# Fitting a nanobody to a DUF1413 domain from Aeromonas

A surface of short helices and loops poses a mixed chemical problem. Its amides, hydroxyls and exposed backbone groups need hydrogen-bond partners if they lose their water, while its nonpolar side chains need close-fitting cover. The target here, a DUF1413 domain-containing protein from Aeromonas, presented such a surface to a nanobody. All structures were predicted, and every effect on binding was judged from those models rather than measured.

Target sequence: MNMLNTAQIAQAQQLVDNMAKGTYTVKQIFGTSWANVPKKNLYGKCFKDAVMNGKINNIGFNTIKSNNHNVYDIK

Starting nanobody: QVQLQESGGGLVQAGGSLRLSCAASGSISSIDRMGWYRQAPGKQRELLASISSDGDTNYADSVKDRFTISRDNAKNTVYLQINSLKPEDTAVYYCNSLVLLPSGSFRQYWGQGTQVTVSS

In silico complex, binder last:
């Protein structure tokens, strides 16, 4: 897997749509559902790519706050 | 198979408080998180607060200092305490649940809504 598939994009979009405006990691966006994600490091990379390529709406990669781990702004 | 019933709305003077309740019934073990939304006439529905099944809370910046979401697991009920109410808080307030399906997708369930009216 080098990118999220259609079902994974839909799942991520539903979670993003149910977050308040703010700054979050992918783990925080998933909440308790993060336990169900296989290969979490690979997923995190693919999630970043999906955000940066506009595949997921109302979310952006925060280049300023992303130092040791990726954080995202939800609008 | 999740049913949500809101209560606690009403007419209140500016500066007042209300506690909204949302009782969940049915297939509640699959609920990932529950939240409160509101919709004023002519406006889009906006997310105010959510609480996950493990108790993590999340708030919109616009209400963070005035609203508090909480949960009573024994009653399968979430609450929204709304303080320092202003006329612009007048809206229908909706409870929402996000249910994780076996497919990995989520399904939303909505309550019928409860009216909050804030007089000046």
């Amino acid at each position: 897997m080098n990118m999220l598939n259609t079902a994974q994009i839909a799942q991520a979009q539903q979670l993003v749509d149910n977050m308040a405006k703010g700054t979050y990691t992918v783990k925080q966006i998933f909440g308790t559902s993060w336990a169900n994600v296989p290969k979490k490091n690979l997923y995190g990379k693919c999630f970043k790519d999906a955000v940066m390529n506009g595949k997921i709406n109302n979310i952006g990669f925060n280049t300023i706050k992303s130092n040791n781990h990726n954080v995202y702004d939800i609008k | 198979q999740v049913q949500l019933q809101e209560s606690g709305g009403g007419l209140v003077q500016a500066g007042g408080s209300l506690r909204l309740s949302c009782a969940a019934s049915g297939s509640i073990s699959s609920i990932d998180r529950m939240g409160w939304y509101r919709q004023a006439p002519g406006k889009q529905r906006e997310l105010l607060a959510s609480i996950s099944s493990d108790g993590d809370t999340n708030y919109a910046d616009s209400v963070k200092d005035r609203f508090t979401i909480s949960r009573d697991n024994a009653k399968n009920t979430v609450y929204l305490q709304i303080n320092s109410l202003k006329p612009e808080d007048t809206a229908v307030y909706y409870c929402n649940s996000l249910v994780l399906l076996p497919s990995g997708s989520f399904r939303q369930y909505w309550g019928q809504g409860t009216q909050v009216t804030v007089s000046s």

Numbering runs sequentially along each chain, without an antibody scheme. Each design was made from, and compared with, the best one so far, called the template.

At the start, the binder's CDR1 loop hydrogen-bonded to target Ile29, Phe30 and Ser33, while CDR2 reached target Ala20, Tyr24 and Thr32. CDR3 lay along the target helix bearing Gln11, Gln14, Leu15 and Asn18, and framework residues Tyr37 and Leu47 met the target around Asn18 to Ala20.

## S53G+D56F

S53G+D56F improved predicted target engagement. In CDR2, Asp56 had made no consistent contact, whereas Phe56 rested against target Tyr24 and Gln28. Ser53 had only grazed target Thr32, but the backbones of Gly53 and neighboring Asp54 now hydrogen-bonded to it. Binder Arg33 lost its bond to the target Phe30 backbone.

Phenylalanine plausibly covered a surface that suited a carboxylate poorly, and glycine may have let the loop approach, though this design could not separate the two. It became the template.

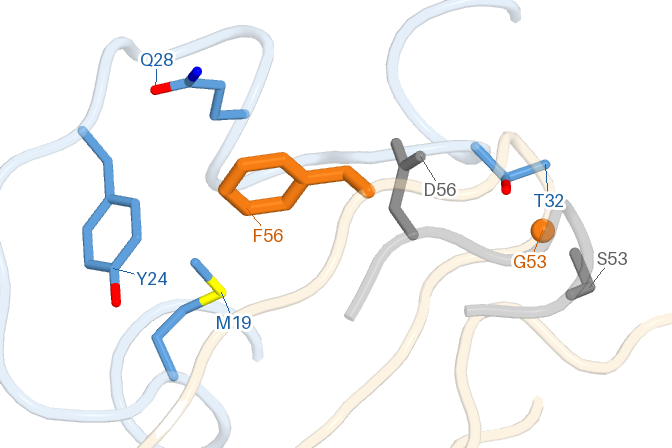
S53G+D56F near target Met19, Tyr24, Gln28 and Thr32, with old side chains gray, new ones orange and target residues blue. Only one of the repeated predictions is pictured each time, with dashes for its possible hydrogen bonds; only those that persist from model to model count as bonds in the text.

## N58S

The N58S variant was predicted to bind far better. In the template, CDR2 Asn58 had touched target Tyr24 and hydrogen-bonded to the target Ala20 backbone. Ser58 gave up that bond, kept the Tyr24 contact and hydrogen-bonded to the tyrosine instead.

Elsewhere, binder Asp32 gained hydrogen bonds to target Thr32 as Asp54 lost its own, and binder Phe106 reached target Ser33. The shorter side chain may have let the whole interface settle. N58S was carried forward.

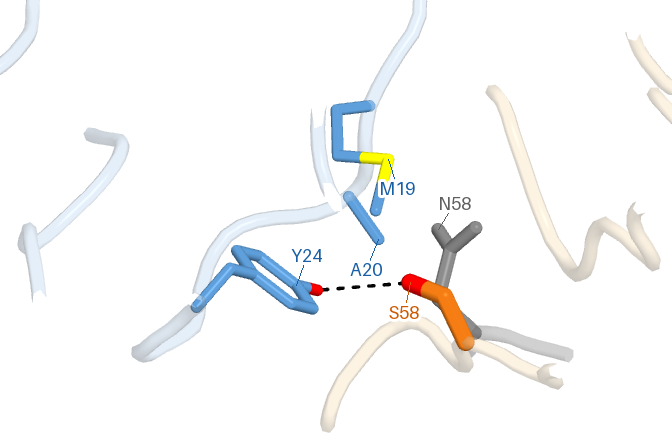
N58S beside target Met19, Ala20 and Tyr24.

## S105L

With S105L, the binder was expected to bind much as before. CDR3 Ser105 had brushed target Gln14, while leucine lay against target Ala10 and Gln11. Small losses at binder Asp32 and Phe106 may have offset the added contact. The template stayed.

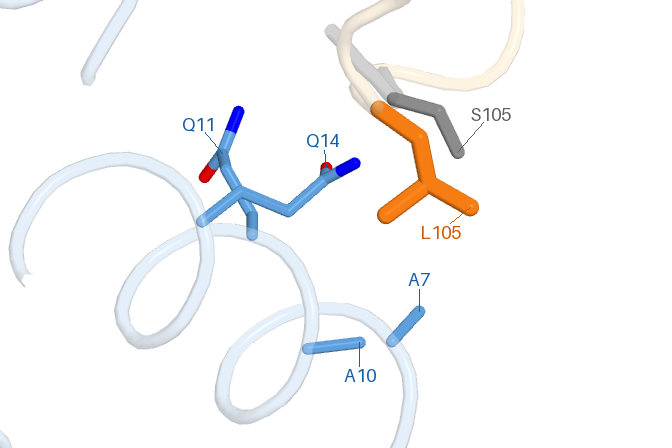
S105L beside target Ala7, Ala10, Gln11 and Gln14.

## G53S+F56D

The binder with G53S+F56D fell far short of the template in the predictions. Gly53 had bonded through its backbone to target Thr32, and Phe56 had covered target Met19, Tyr24 and Gln28. With both reverted, the binder could not be placed reliably, so there were no new contacts to read. Ser58 apparently could not make up for the reversions.

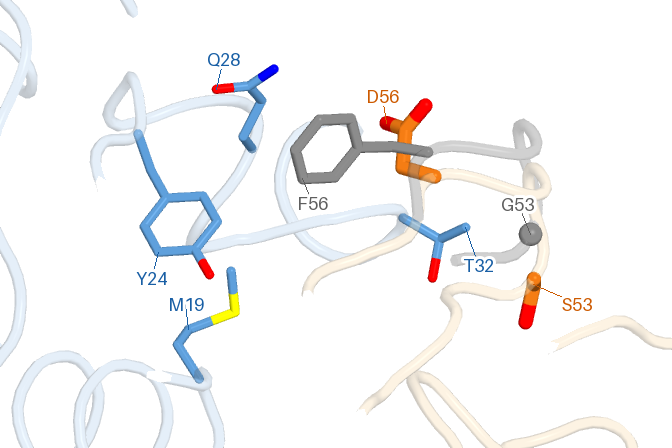
G53S+F56D with target Met19, Tyr24, Gln28 and Thr32.

## D32L+S105A

D32L+S105A was computed to be strongly destabilizing for binding. CDR1 Asp32 had hydrogen-bonded to target Thr32 and Ser33, whereas leucine merely leaned on Ser33. Binder Gly53 also lost its bond to Thr32, although binder Arg33 gained bonds to target Leu15 and Asn18. Ala105, like the serine, hardly met the target.

The likelier cause was a hydrocarbon side chain facing a polar loop, but neither mutation was tested alone.

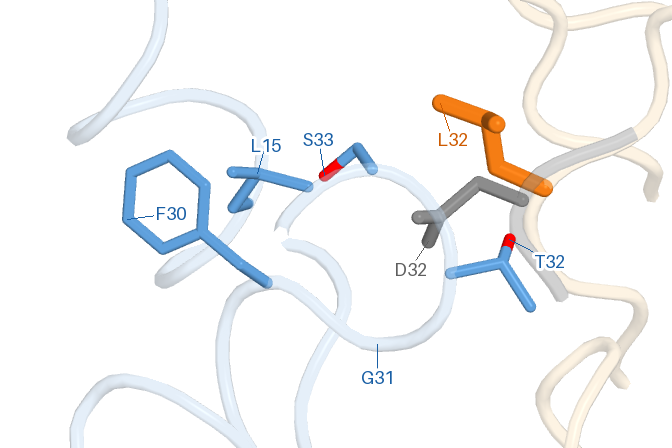
D32L beside target Leu15 and Phe30 to Ser33.

## F56D

F56D alone sharply reduced predicted engagement. Phenylalanine's contacts with target Met19, Tyr24 and Gln28 vanished, and aspartate found no lasting partner. This isolated the value of position 56: a flat, nonpolar ring could cover methionine and tyrosine, while a short, charged group presumably preferred water.

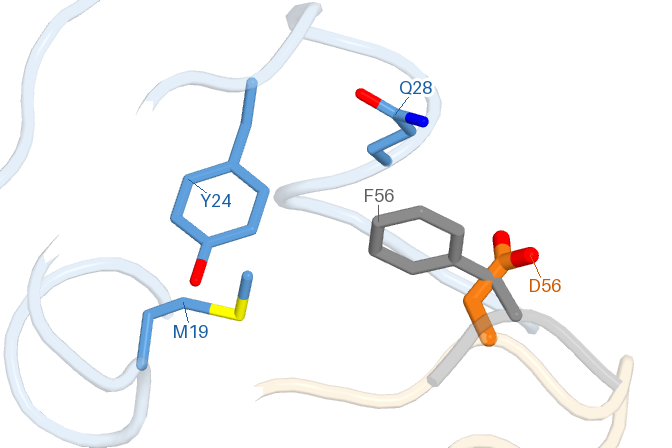
F56D beside target Met19, Tyr24 and Gln28.

## S58G+L100W

The S58G+L100W variant was modelled as binding far worse. Gly58 lost serine's hydrogen bond and close contact with target Tyr24. In CDR3, Leu100 had skimmed the target, whereas Trp100 pressed against target Gln11, Phe30, Ser33 and Asn36. Framework Asp61 gained a salt bridge to target Lys21, and binder Gly53 lost its bond to target Thr32.

New contacts did not ensure a better fit. The missing serine, the bulky indole or both could have been responsible.

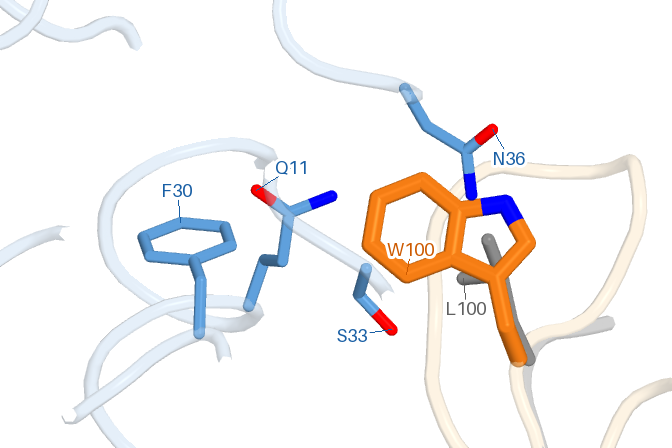
L100W among target Gln11, Phe30, Ser33 and Asn36.

## S105Y+F106L

With S105Y+F106L, the binder was expected to hold the target far less tightly. Tyr105 stayed peripheral, as serine had. CDR3 Phe106 had spanned target Gln11, Gln14, Leu15 and Ser33. Leucine kept the backbone hydrogen bond to Gln14 and still touched Gln14 and Leu15, but no longer reached the others.

Reduced coverage of the helix was a reasonable explanation, although a cost from tyrosine could not be excluded.

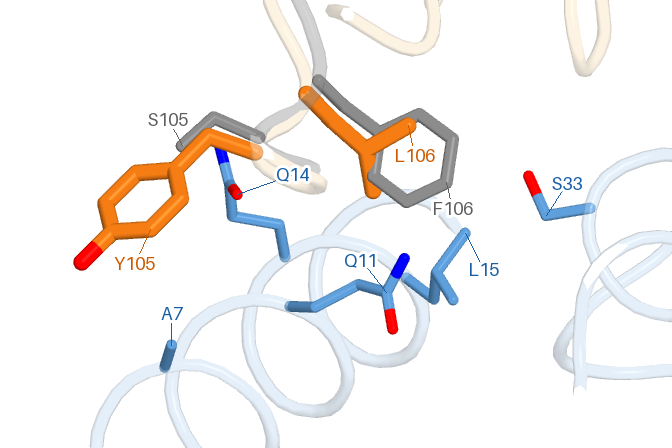
S105Y+F106L beside target Ala7, Gln11, Gln14, Leu15 and Ser33.

## Y59S

The binder with Y59S roughly matched the template's predicted binding. At this CDR2 position, both tyrosine and serine only grazed target Ala20 and Lys21, so the ring apparently contributed little. The mutation was not adopted here.

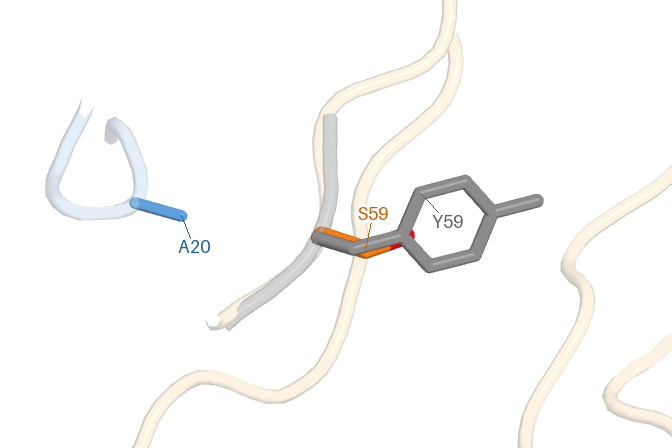
Y59S near target Ala20.

## S105M

S105M was computed to be about neutral for binding. Methionine lay against target Ala10 and Gln14, where serine had scarcely reached. As with leucine, extra nonpolar contact at this edge brought no evident benefit, and the template stood.

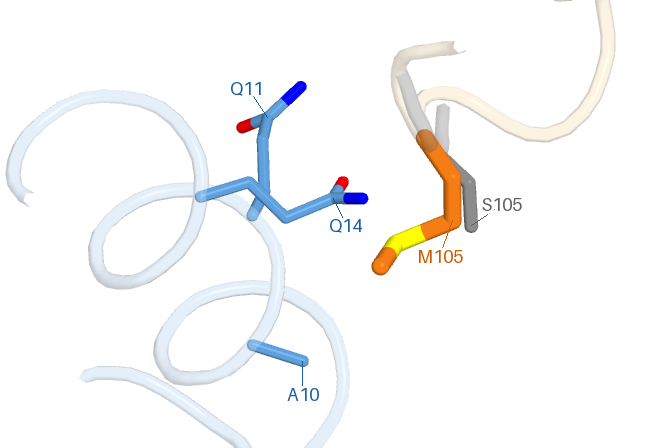
S105M beside target Ala10, Gln11 and Gln14.

## I31V+G104Y

I31V+G104Y reduced predicted engagement. CDR1 Ile31 had brushed target Thr32, and valine fell out of contact, while binder Asp32 lost its backbone bond to that threonine. In CDR3, Tyr104 retained glycine's backbone hydrogen bond to target Gln11 and added contact with target Asn36.

CDR1 may have loosened, or the loop may have needed glycine's flexibility at 104. The contacts did not settle which.

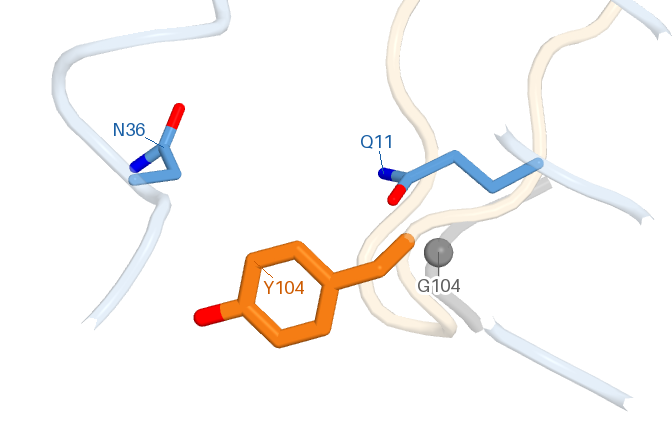
G104Y beside target Gln11 and Asn36.

## F56Y+S58G

The F56Y+S58G variant was predicted to bind worse. Tyr56 kept contact with target Gln28 but lost Met19 and Tyr24, and Gly58 again gave up serine's hold on that tyrosine. Binder Asp32 and Arg33 lost hydrogen bonds, although binder Ser50 gained one to the target Ala20 backbone.

Both mutations withdrew contact from target Tyr24, which probably mattered, but their shares remained unknown.

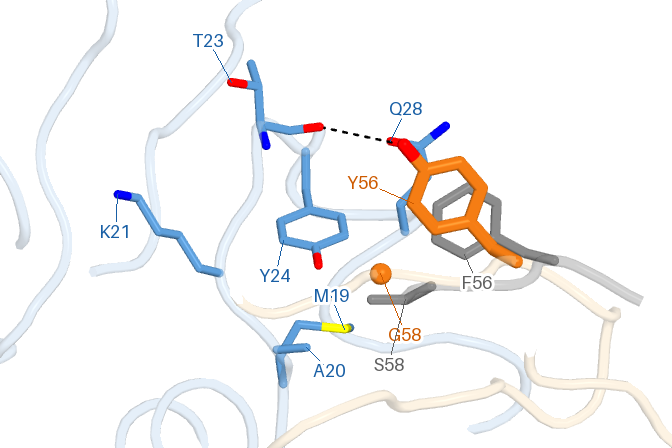
F56Y+S58G near target Met19, Ala20, Lys21, Tyr24 and Gln28.

## Y59N

With Y59N, modelled binding stayed about the same. Asparagine, like tyrosine, made only glancing contact with target Ala20 and Lys21. Binder Ser58 gained a bond to the Ala20 backbone without evident benefit, and the template was retained.

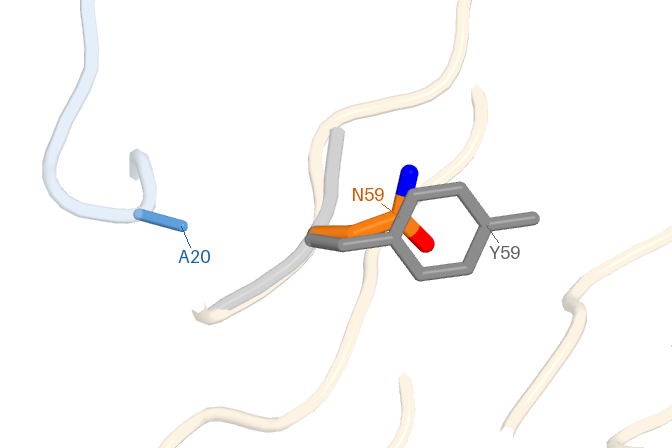
Y59N near target Ala20.

## D32Y+Y59F

The binder with D32Y+Y59F greatly underperformed the template in the predictions. Tyr32 replaced aspartate's hydrogen bonds to target Thr32 and Ser33 with bonds to the target Phe30 and Gly31 backbone, and lay against target Leu15, Thr32 and Ser33. Phe59 remained as peripheral as tyrosine.

Since position 59 had tolerated larger changes, suspicion fell on Tyr32. Like leucine, it was bulkier than aspartate and made no hydrogen bond to target Ser33.

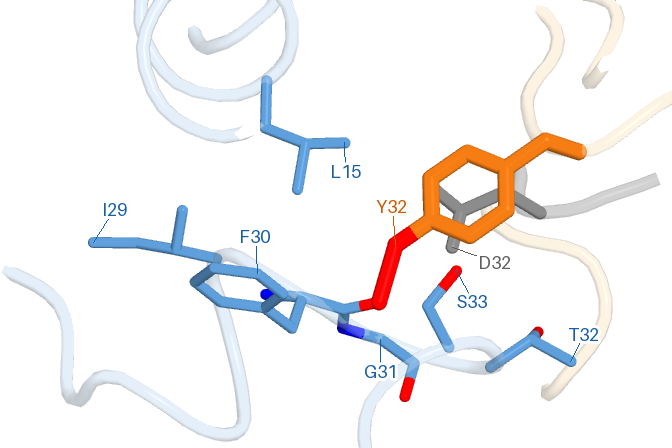
D32Y beside target Leu15 and Ile29 to Ser33.

## D32N+Y59S

D32N+Y59S was computed to be stabilizing for binding. Asn32 kept a hydrogen bond to target Ser33 and traded aspartate's other bonds for one to the target Phe30 backbone. Binder Arg33 gained a bond to the target Leu15 backbone, while Gly53 lost its bond to target Thr32 and Phe106 left target Ser33. Ser59 remained marginal.

Y59S alone had been neutral, which pointed to D32N. Asparagine is close to aspartate in size, but its amide can donate a hydrogen bond to a backbone carbonyl and may be cheaper to bury. This design became the template.

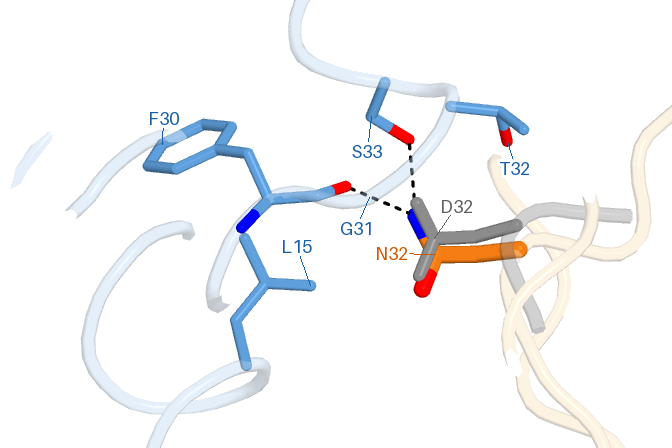
D32N beside target Leu15 and Phe30 to Ser33.

## S59G

S59G left predicted engagement comparable to the new template's. Glycine skimmed target Ala20 and Lys21 just as serine had. Binder Phe56 lost contact with target Met19, and Ser58 its hydrogen bond to target Tyr24, suggesting that neither interaction was indispensable. Ser59 stayed.

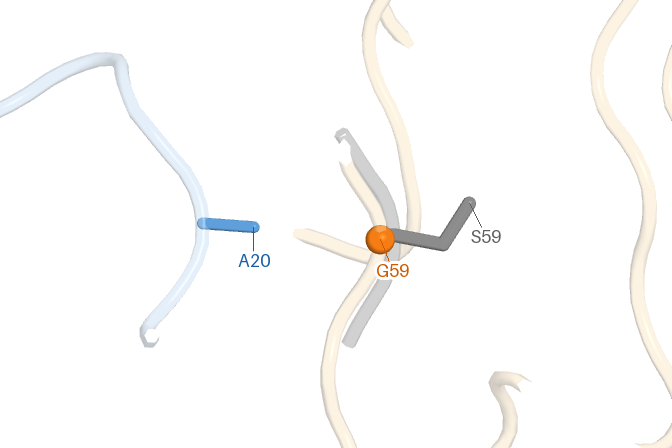
S59G near target Ala20.

## R33L

The R33L variant was predicted to bind far worse. CDR1 Arg33 had hydrogen-bonded to the backbone of target Leu15, Asn18 and Ile29, whereas leucine only rested against Asn18. Binder Asn32 also shifted from the target Phe30 backbone toward target Thr32 and Ser33.

Arginine's long side chain ends in a spread of hydrogen-bond donors, well suited to bridging backbone carbonyls. Leucine probably left those groups unpaired.

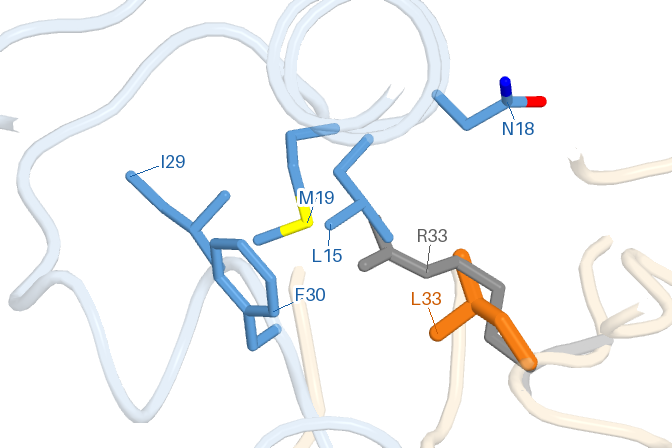
R33L among target Leu15, Asn18, Met19, Ile29 and Phe30.

## S50T

With S50T, the binder was expected to bind about as well as before. Both side chains at this CDR2 position only brushed target Asn18, while contact with target Met19 passed from binder Phe56 to Arg33. The added methyl group seemed tolerated, and the template was unchanged.

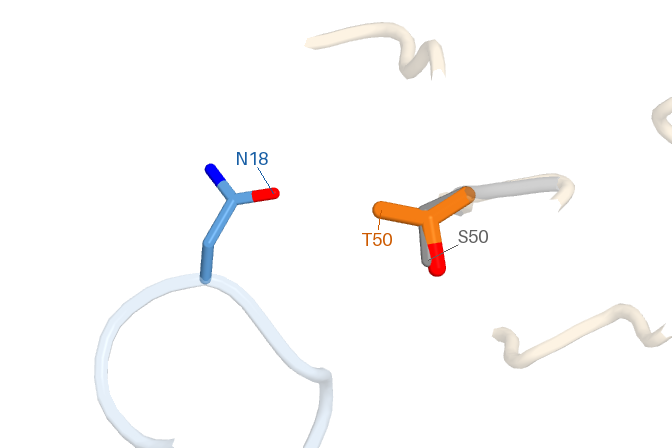
S50T near target Asn18.

## G53T+F106W

The binder with G53T+F106W fell far below the template in predicted binding. Gly53 had sat just off target Thr32, and Phe106 had covered target Gln11, Gln14 and Leu15. The variant yielded no trustworthy binding arrangement. Both mutations added bulk, so crowding was plausible, but it could not be assigned to either.

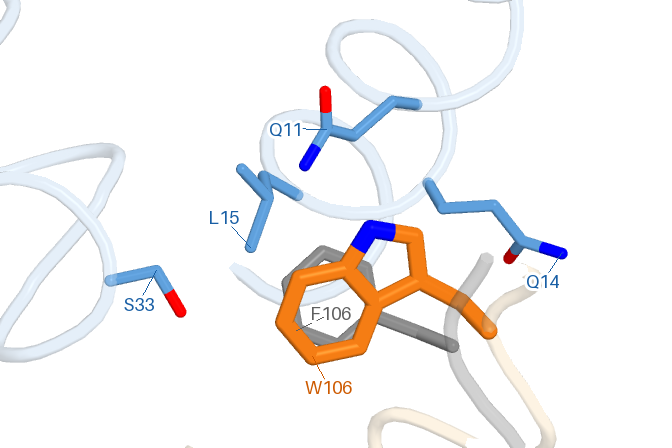
F106W with target Gln11, Gln14, Leu15 and Ser33.

## The resulting design

The best design carried D32N+S53G+D56F+N58S+Y59S. Its interface was modelled with confidence, and its predicted binding was far better than the starting nanobody's.

Final sequence: QVQLQESGGGLVQAGGSLRLSCAASGSISSINRMGWYRQAPGKQRELLASISGDGFTSSADSVKDRFTISRDNAKNTVYLQINSLKPEDTAVYYCNSLVLLPSGSFRQYWGQGTQVTVSS

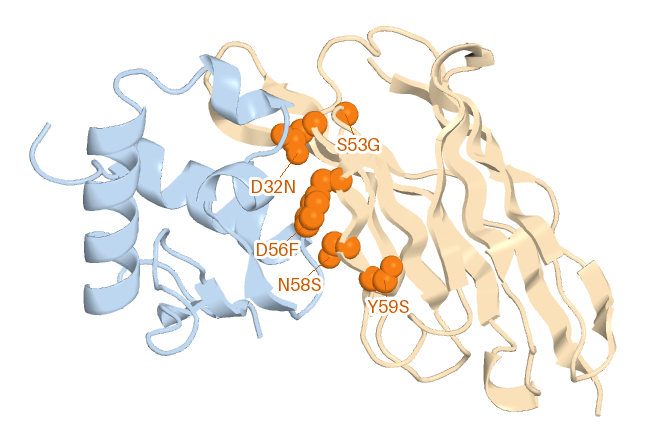
The final complex, with the target pale blue, the binder pale orange and side chains that differ from the start as orange spheres.

## What this target wanted

The predictions favored hydrogen-bond donors in CDR1: Arg33 to bridge the backbone of target Leu15, Asn18 and Ile29, and a compact Asn32 to meet target Phe30 and Ser33. In CDR2, they favored the nonpolar ring of Phe56 over target Met19, Tyr24 and Gln28, with a small, polar Ser58 beside that tyrosine. Gly53 accompanied every improved design, though its own effect was never isolated.

In CDR3, the favored designs kept Phe106 along target Gln11, Gln14 and Leu15, with backbone hydrogen bonds from positions 104 and 106. Binder Tyr37, Leu47 and Leu98 completed the interface around target Asn18 to Ala20 but were never varied. Binder positions 50, 59 and 105 tolerated the single mutations tried, without gain.

The predictions most clearly disfavored leucine at binder position 33 and aspartate at 56. Less certainly, because these came in pairs, they argued against bulky residues at 32, glycine at 58, added bulk at 53, 100 or 104, and leucine or tryptophan at 106. Overall, they favored donors facing exposed target backbone and well-fitted rings on nonpolar patches over simply adding contact.